# Substitutions in a nanobody against a nuclear transport factor 2 family protein

The target was a nuclear transport factor 2 family protein from Actinomycetes, possibly a single domain of it.

Target sequence: MTDRSAVEDLANRYSLAYDTADLDGIEAAFTEDATFSMKIAGNDPMSFGPRAAIMDLMRNSLSSQTDQRRHVNSNLIVEGTEDGVTRTKHYLTLLATEDGQISLLSAGLYSAEIVEEGGTLRFRKLHLDLDKAY

Starting nanobody (the binder), numbered sequentially along the chain like the target: EVQLQASGGGFVQPGGSLRLSCAASGSTSSIRLLGWFRQAPGKEREFVSAITLGDDPTSYYADSVKGRFTISRDNSKNTVYLQMNSLRAEDTATYYCAPPGVGLKPTKDGYWGQGTQVTVSS

Structure prediction before any mutation:
Amino acid sequence: MTDRSAVEDLANRYSLAYDTADLDGIEAAFTEDATFSMKIAGNDPMSFGPRAAIMDLMRNSLSSQTDQRRHVNSNLIVEGTEDGVTRTKHYLTLLATEDGQISLLSAGLYSAEIVEEGGTLRFRKLHLDLDKAY
Amino acid sequence: EVQLQASGGGFVQPGGSLRLSCAASGSTSSIRLLGWFRQAPGKEREFVSAITLGDDPTSYYADSVKGRFTISRDNSKNTVYLQMNSLRAEDTATYYCAPPGVGLKPTKDGYWGQGTQVTVSS
Repeated sequence: MTDRSAVEDLANRYSLAYDTADLDGIEAAFTEDATFSMKIAGNDPMSFGPRAAIMDLMRNSLSSQTDQRRHVNSNLIVEGTEDGVTRTKHYLTLLATEDGQISLLSAGLYSAEIVEEGGTLRFRKLHLDLDKAY
Repeated sequence: EVQLQASGGGFVQPGGSLRLSCAASGSTSSIRLLGWFRQAPGKEREFVSAITLGDDPTSYYADSVKGRFTISRDNSKNTVYLQMNSLRAEDTATYYCAPPGVGLKPTKDGYWGQGTQVTVSS
């Protein structure tokens, strides 16, 4: 039932909001009860939630960044929808521009649970396996 | 801008306890999530614990410290505490306070400071 294009658009809108420091856009990508979790290169995973705590994490990151980030999403797989929850995977290629130089900061795998609220798709869970800390 | 100072480390035997303090000064109103990281010699910095500083605090812990460490805060003193109980040799590290970011590392080098040394040894 869930449209692949709408799923792809959610992931891209979240990444664009982050890359443009659009806190309202980031917040709108998550349900109120959402979790965001990360696992970095063999370290224990860690999970933040609900959405208010996710936004505290995002504010910390955005306020301290000195570069322009590009979260490039690719390789989307829609695994299926069960009980109104759509499960997906997609790759992250993370680029940064600073002082005229473009660098590859990291790469990773997003795993998500997506639900519809009021006609809009939102993440209920977003998990990021990062290959490298940055 | 914002200065974070960690203190309270020391030498302790296995099974012992220590309480770390992270005092924040400067433009602290923008920090809504503050926590602890640690680094043992030859290892990467790793996340330990964090707490939200809003009206309803929520605490987060790495799996390796759950049940042994408790994070708390006193917003009137702009201070976050880490109570470390049942300490083990593998808890030996320099402990740093910093606001966590995406990627689990803070993205601003200035927050790391000098940290406070915790040594757990017989």

All structures and effects described here came from computational prediction, and none was confirmed by experiment.

## Round 1: K105A and T107P

The paired CDR3 substitutions K105A and T107P were predicted to be helpful relative to the starting design. The binder's K105 had packed against target A133, whereas the smaller alanine lay against target Y134. T107 had formed a hydrogen bond to target S64, but proline, which has no hydroxyl, only grazed that residue.

The whole binder also shifted. Its R32 gained a salt bridge to target D56 and packing against target F48 and A53. In exchange, binder L33 lost a backbone hydrogen bond to target N60, and framework residues F47 and Y60 lost their packing on target M46 and F48, respectively. The benefit could not be assigned to either substitution alone. Both were kept, and this design became the current lead.

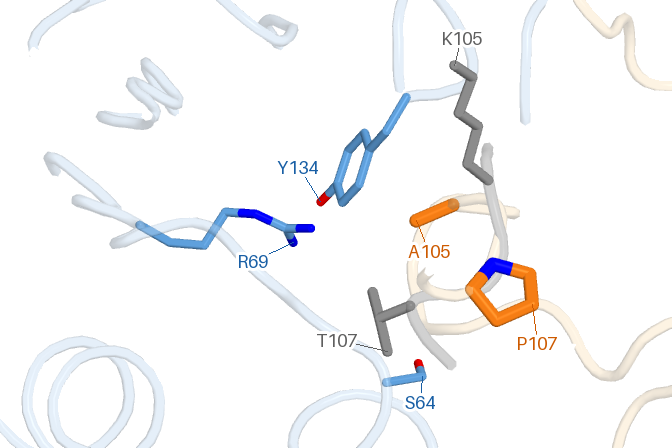
K105A and T107P near target S64, R69 and Y134, with the old binder laid onto the new pose, old side chains in gray, new ones in orange and target residues in blue. Only one of the repeated predictions is pictured each time, with dashes for its possible hydrogen bonds; some don't hold up in repeat predictions, and the text doesn't count them.

## Round 2: P99L and A105L

With P99L and A105L, both in CDR3, predicted affinity fell. The binder's P99 had packed against target N60, while L99 made a backbone hydrogen bond to it. L105 retained the contact with target Y134 and also reached target R69. These contacts did not explain the decline, although losing a rigid proline may have loosened the loop. The pair was dropped.

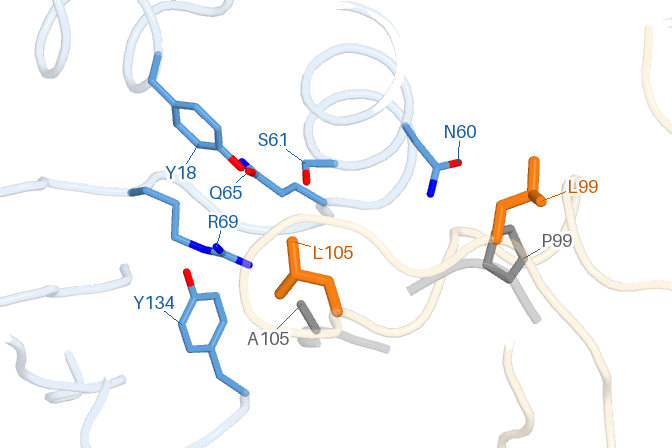
P99L and A105L with target Y18, N60, S61, Q65, R69 and Y134.

## Round 3: R32Y and T52G

Combining R32Y in CDR1 with T52G in CDR2 was predicted to be very harmful. Tyrosine still packed against target A53 and D56, but it lacked the charge for arginine's salt bridge and no longer touched target F48. The binder's T52 had rested on target M46 and F48, where glycine made no steady contact.

The pose moved as well, separating binder T58 from target D44 and M46, and binder Y60 from target I40. Lost charge pairing and lost packing were both plausible causes, and neither substitution was kept.

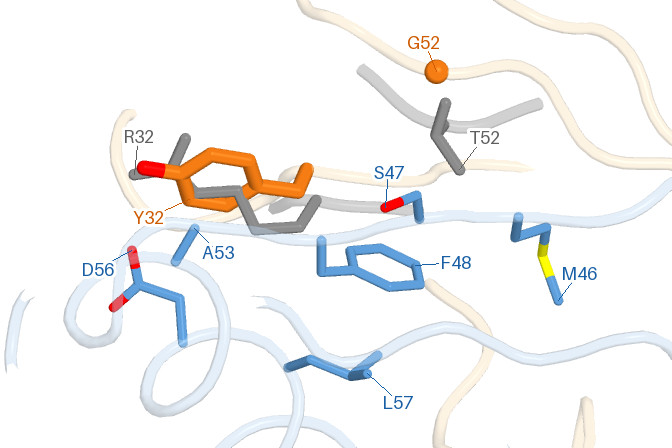
R32Y and T52G with target M46, S47, F48, A53, D56 and L57.

## Round 4: G103S

Predicted affinity fell sharply with G103S in CDR3. The binder's glycine had formed a hydrogen bond between its own backbone and that of target Y134, while serine merely packed against that residue. Binder L33 also lost contact with target F48, and binder Y61 lost a backbone hydrogen bond to target N43. Glycine can adopt backbone shapes that other residues find costly, so even a small side chain may have disturbed the pairing with Y134. The current lead kept its glycine.

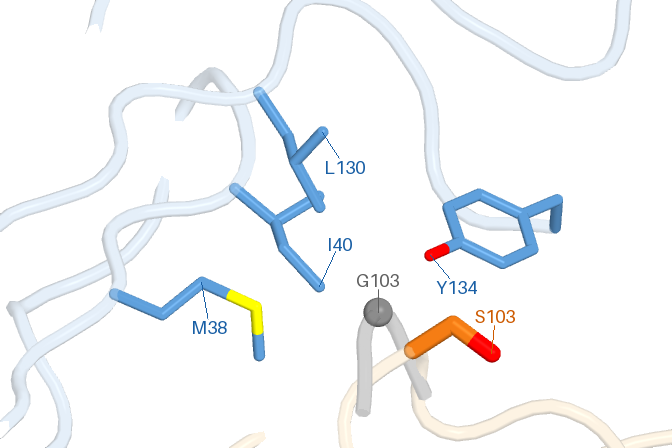
G103S with target M38, I40, L130 and Y134.

## Round 5: G103R

G103R was also predicted to be very harmful. In place of the glycine's backbone bond to target Y134, there was no reliable binding arrangement to examine, so no new contacts could be assigned. A long, charged side chain may have been hard to accommodate, but that remained conjecture. The substitution was discarded.

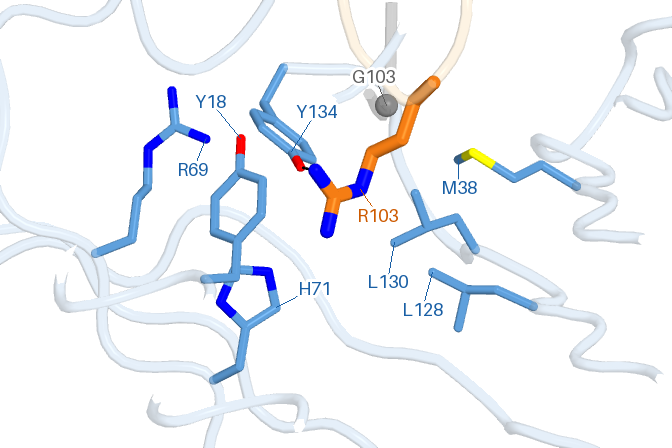
G103R with target Y18, M38, R69, H71, L128, L130 and Y134.

## Round 6: R32W and P100H

R32W in CDR1 together with P100H in CDR3 lowered predicted affinity. Tryptophan preserved the packing on target F48 and A53, but offered target D56 packing and a neutral hydrogen bond in place of a salt bridge. The binder's P100 had made a backbone hydrogen bond to target N60, whereas histidine only brushed target L57.

Binder S30 picked up a backbone bond to N60, and binder V102 lost its packing on target S61. Either substitution could have been responsible for the decline, and both were set aside.

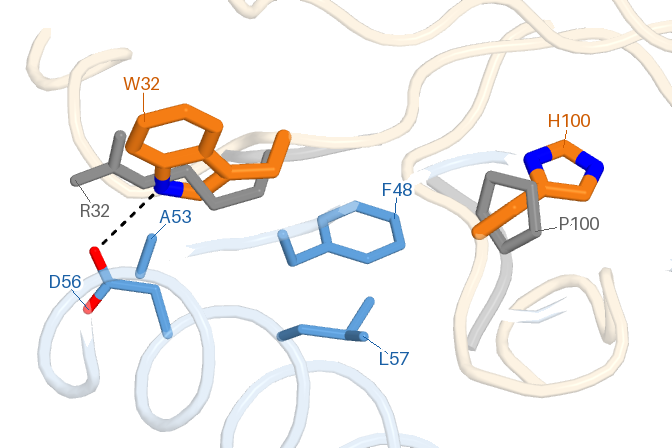
R32W and P100H with target F48, A53, D56 and L57.

## Round 7: L104F

The CDR3 substitution L104F was predicted to be harmful. Leucine had packed against target I40, M46 and A133. Phenylalanine kept I40 and M46 but exchanged A133 for N43. Binder P107 gained packing on target S64, while binder K108 lost its backbone pairing with that residue, and binder T52 and T58 lost contact with target F48 and D44, respectively. The bulkier ring may have pushed other parts of the binder out of place. The current lead was unchanged.

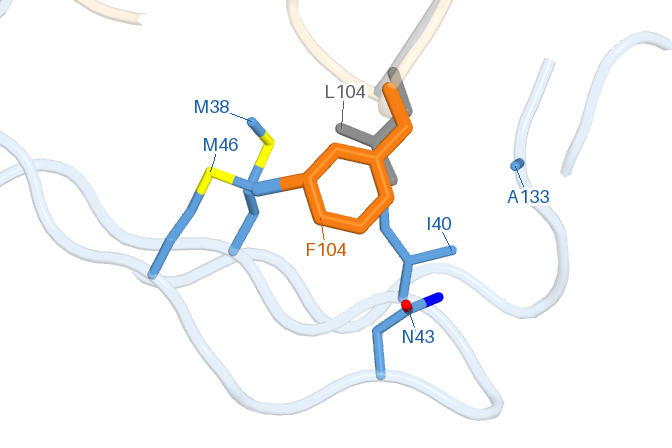
L104F with target M38, I40, N43, M46 and A133.

## Round 8: V102F

V102F, also in CDR3, was predicted to be harmless, though no real improvement. The binder's valine had packed against target F36, L57, M58 and S61, with a backbone hydrogen bond to S61. Phenylalanine kept all of this and extended to target Y18 and M38, while binder Y111 gained a hydrogen bond to the backbone of target S63. This largely hydrophobic site appeared to have room for a ring without rewarding it, so valine stayed.

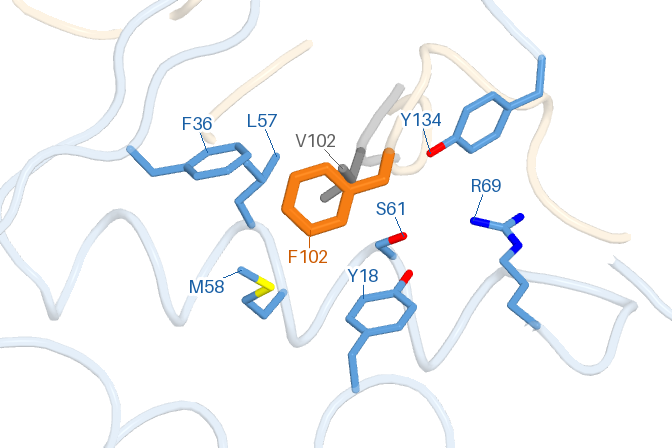
V102F with target Y18, F36, L57, M58, S61, R69 and Y134.

## Round 9: G103Y

Predicted affinity fell with G103Y, though less steeply than with serine or arginine. The tyrosine packed against target M38, H71, L94, L128, L130 and Y134, and formed hydrogen bonds to target H71 and Y110. Next to it, binder V102 traded target F36 for Y18.

The glycine's backbone bond to Y134 was nevertheless gone. The extensive new contacts may have repaid part of that loss, but the substitution was not retained.

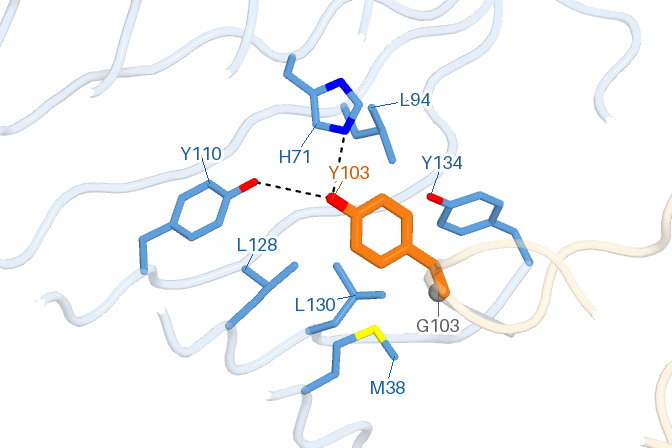
G103Y with target M38, H71, L94, Y110, L128, L130 and Y134.

## Round 10: P100E

P100E left predicted affinity about where it had been. The binder's backbone hydrogen bond from position 100 to target N60 disappeared, and glutamate made only glancing contact with target L57 and N60. Binder V102 gained packing on target Y134. The bond to N60 therefore seemed dispensable in this pose, or was offset by the new packing. The current lead retained proline.

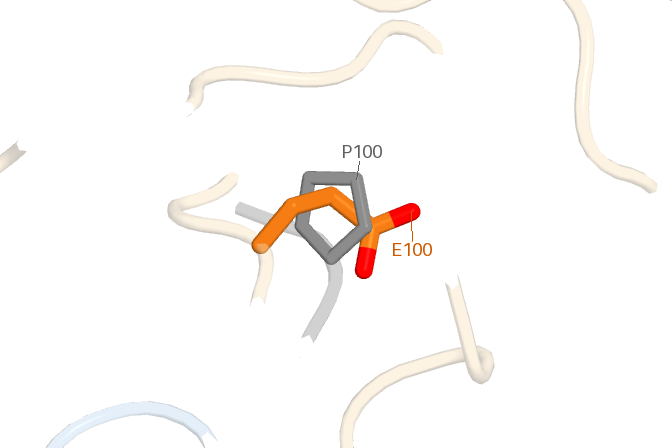
P100E, with no target residue near enough to be drawn.

## Round 11: G103L

A large drop in predicted affinity followed G103L. Leucine packed against target L130 but lost the glycine's backbone bond to target Y134, and it was rejected.

Small polar, charged, aromatic and aliphatic replacements had now all fared worse than glycine. Size alone could not account for this, since tyrosine did less harm than serine. The likelier reading was that the backbone pairing depended on glycine.

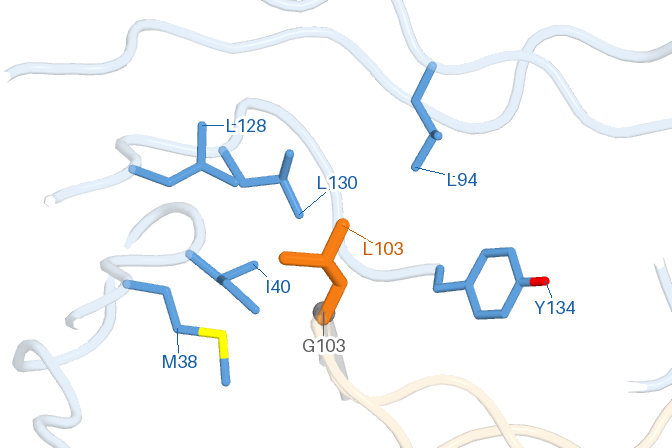
G103L with target M38, I40, L94, L128, L130 and Y134.

## Round 12: V102M

The prediction for V102M was essentially neutral. Methionine preserved valine's packing on target F36, L57, M58 and S61 and the backbone bond to S61, and it added contact with target Y18. As with phenylalanine, a larger hydrophobic side chain fitted without any clear benefit, suggesting that valine already supplied what mattered. It remained in the current lead.

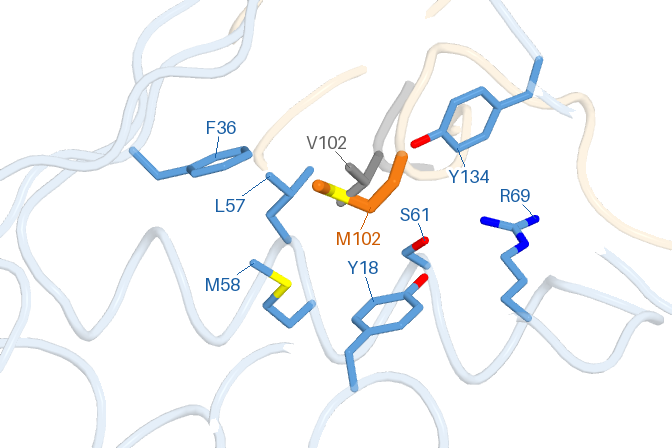
V102M with target Y18, F36, L57, M58, S61, R69 and Y134.

## Round 13: P100S

P100S was predicted to be harmless but no better than the current lead. Like glutamate, serine gave up the backbone bond to target N60 and only skimmed target L57 and N60. Binder S30 formed its own backbone bond to N60 and binder V102 reached target Y134, while binder T58 lost contact with target D44. These changes may have roughly cancelled, and the substitution was not carried forward.

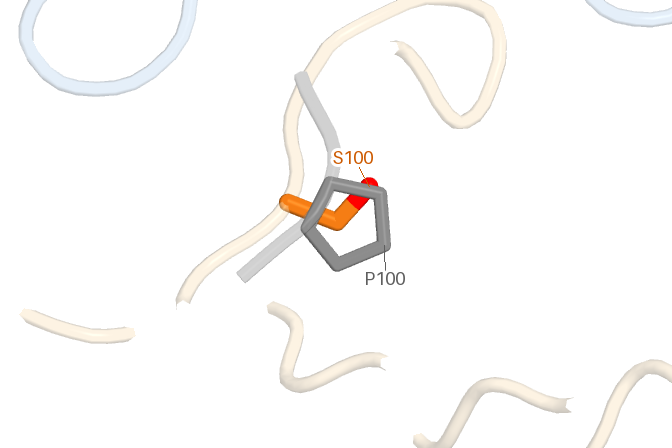
P100S, for which no target residue lies close enough to be shown.

## Round 14: L104G

Predicted affinity rose with L104G. The leucine's packing on target I40, M46 and A133 gave way to only faint contact with I40 and M46, and the binder settled into a different pose. Its L33 regained the backbone bond to target N60, and framework residues E46 and F47 packed against target N43 and M46, respectively. Binder R32 moved off target F48 and A53, and binder T52 left target M46.

Taken with the phenylalanine result, this suggested that bulk at position 104 hindered a better overall fit. The L104G design became the current lead.

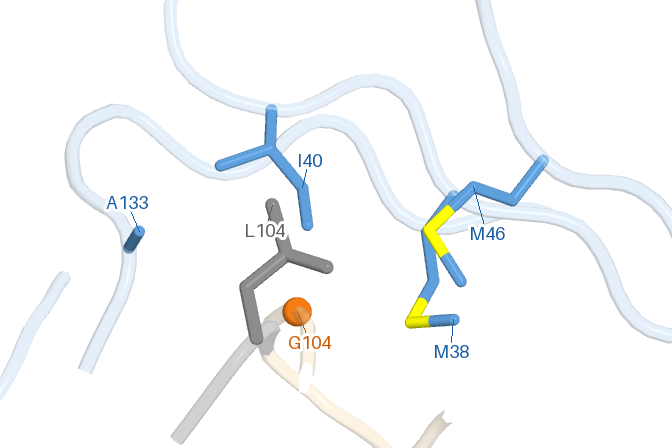
L104G with target M38, I40, M46 and A133.

## Round 15: R32H and P100V

R32H paired with P100V was predicted to be harmful. In the current lead, binder R32 simply packed against target D56, with no salt bridge. Histidine kept that contact and added packing and a backbone bond to target N60. Valine retained P100's backbone bond to N60 but lost its packing on target F48.

The pose shifted, and binder L33, E46 and F47 lost contact with target L57, N43 and F48, respectively. Binder F47 instead reached target N43, while binder Y60 gained packing on target M46 and a hydrogen bond to the backbone of target S47. Poorer coverage of F48 and L57 may have outweighed the gains, but the two substitutions could not be judged separately. Neither was kept.

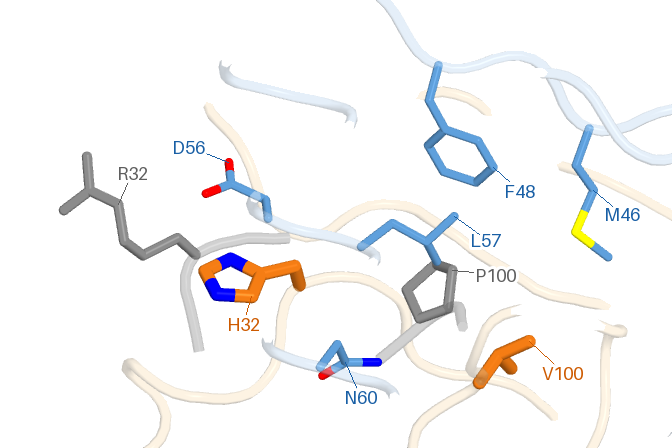
R32H and P100V with target M46, F48, D56, L57 and N60.

## Round 16: G101K

G101K in CDR3 was predicted to be helpful. The binder's glycine had sat loosely near target M38, M46, L57 and S61. Lysine packed against target N60 and S61 and formed a hydrogen bond to the backbone of target Y134. Its long chain and terminal amine probably suited a position from which one side chain could both lie along the target's helix and reach a polar backbone group. This design became the current lead.

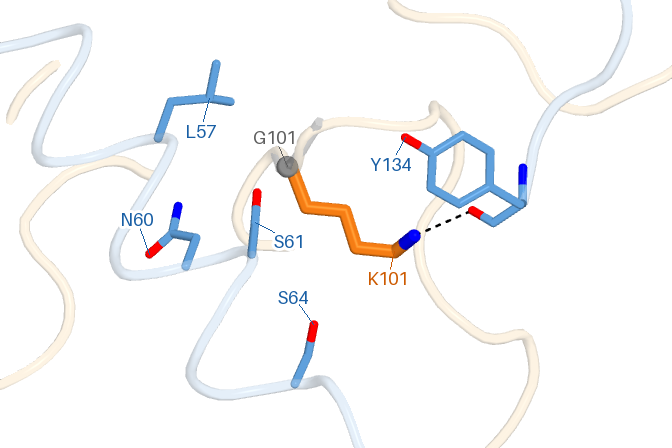
G101K with target L57, N60, S61, S64 and Y134.

## Round 17: L33I

The CDR1 substitution L33I reduced predicted affinity. Isoleucine had the same partners as leucine, packing on target F48, D56 and L57 and making a backbone bond to target N60. Elsewhere, binder R32 gained a backbone bond to N60 and binder Y60 packed on target S47, while binder F47 lost target F48 and binder P99 lost N60. The contacts gave no clear explanation, though branching nearer the backbone may have altered the fit. Leucine was retained.

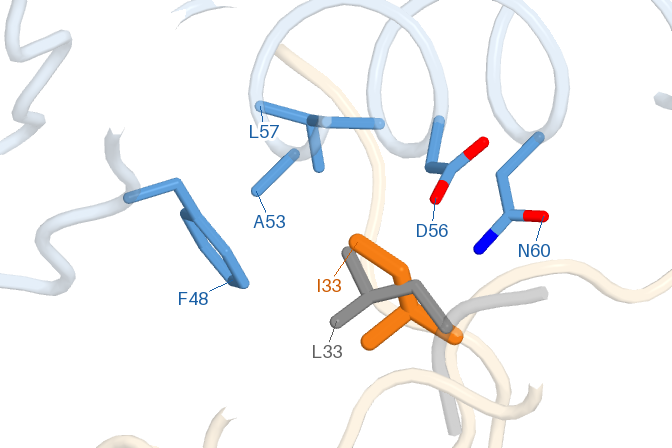
L33I with target F48, A53, D56, L57 and N60.

## The final design

The best design overall was the one from round 16, carrying G101K, L104G, K105A and T107P. Its predicted binding was far better than that of the starting nanobody, and its interface was modelled with confidence.

Final sequence: EVQLQASGGGFVQPGGSLRLSCAASGSTSSIRLLGWFRQAPGKEREFVSAITLGDDPTSYYADSVKGRFTISRDNSKNTVYLQMNSLRAEDTATYYCAPPKVGGAPPKDGYWGQGTQVTVSS

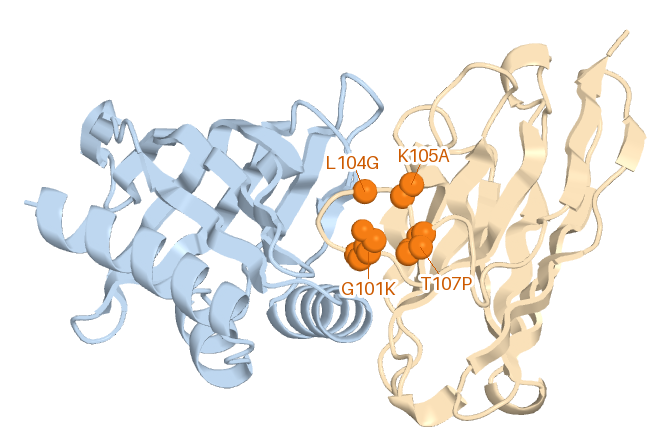
The final complex, with the target in pale blue, the binder in pale orange and side chains that differ from the start as orange spheres.

## What the predictions favor against this target

The predictions favored an interface centered on binder positions 99 to 103 in CDR3. Position 101 benefited from lysine, which reached target N60, S61 and the backbone of Y134. Position 102 was well served by a hydrophobic side chain against target F36, M38, L57, M58 and S61, with valine doing as well as phenylalanine or methionine. Position 103 called for glycine, paired backbone to backbone with target Y134. The prolines at 99 and 100 contacted target N60, although position 100 tolerated glutamate and serine in an earlier pose.

Around this core, binder L33 covered target F48, D56 and L57, and leucine was preferred to isoleucine. Binder R32 lay against target D56, and every design that replaced it fared worse, though always with a second substitution present. In the framework, binder F47 and Y60 supplied aromatic packing on the target strand carrying M46 and F48, and binder S64 formed hydrogen bonds to target D44. A105 and P107 were favored as a pair.

The predictions argued against any of the side chains tried at position 103 and against bulk at 104, where glycine did best. Added contacts often brought no predicted gain, especially when they came at the cost of the backbone pairing with target Y134.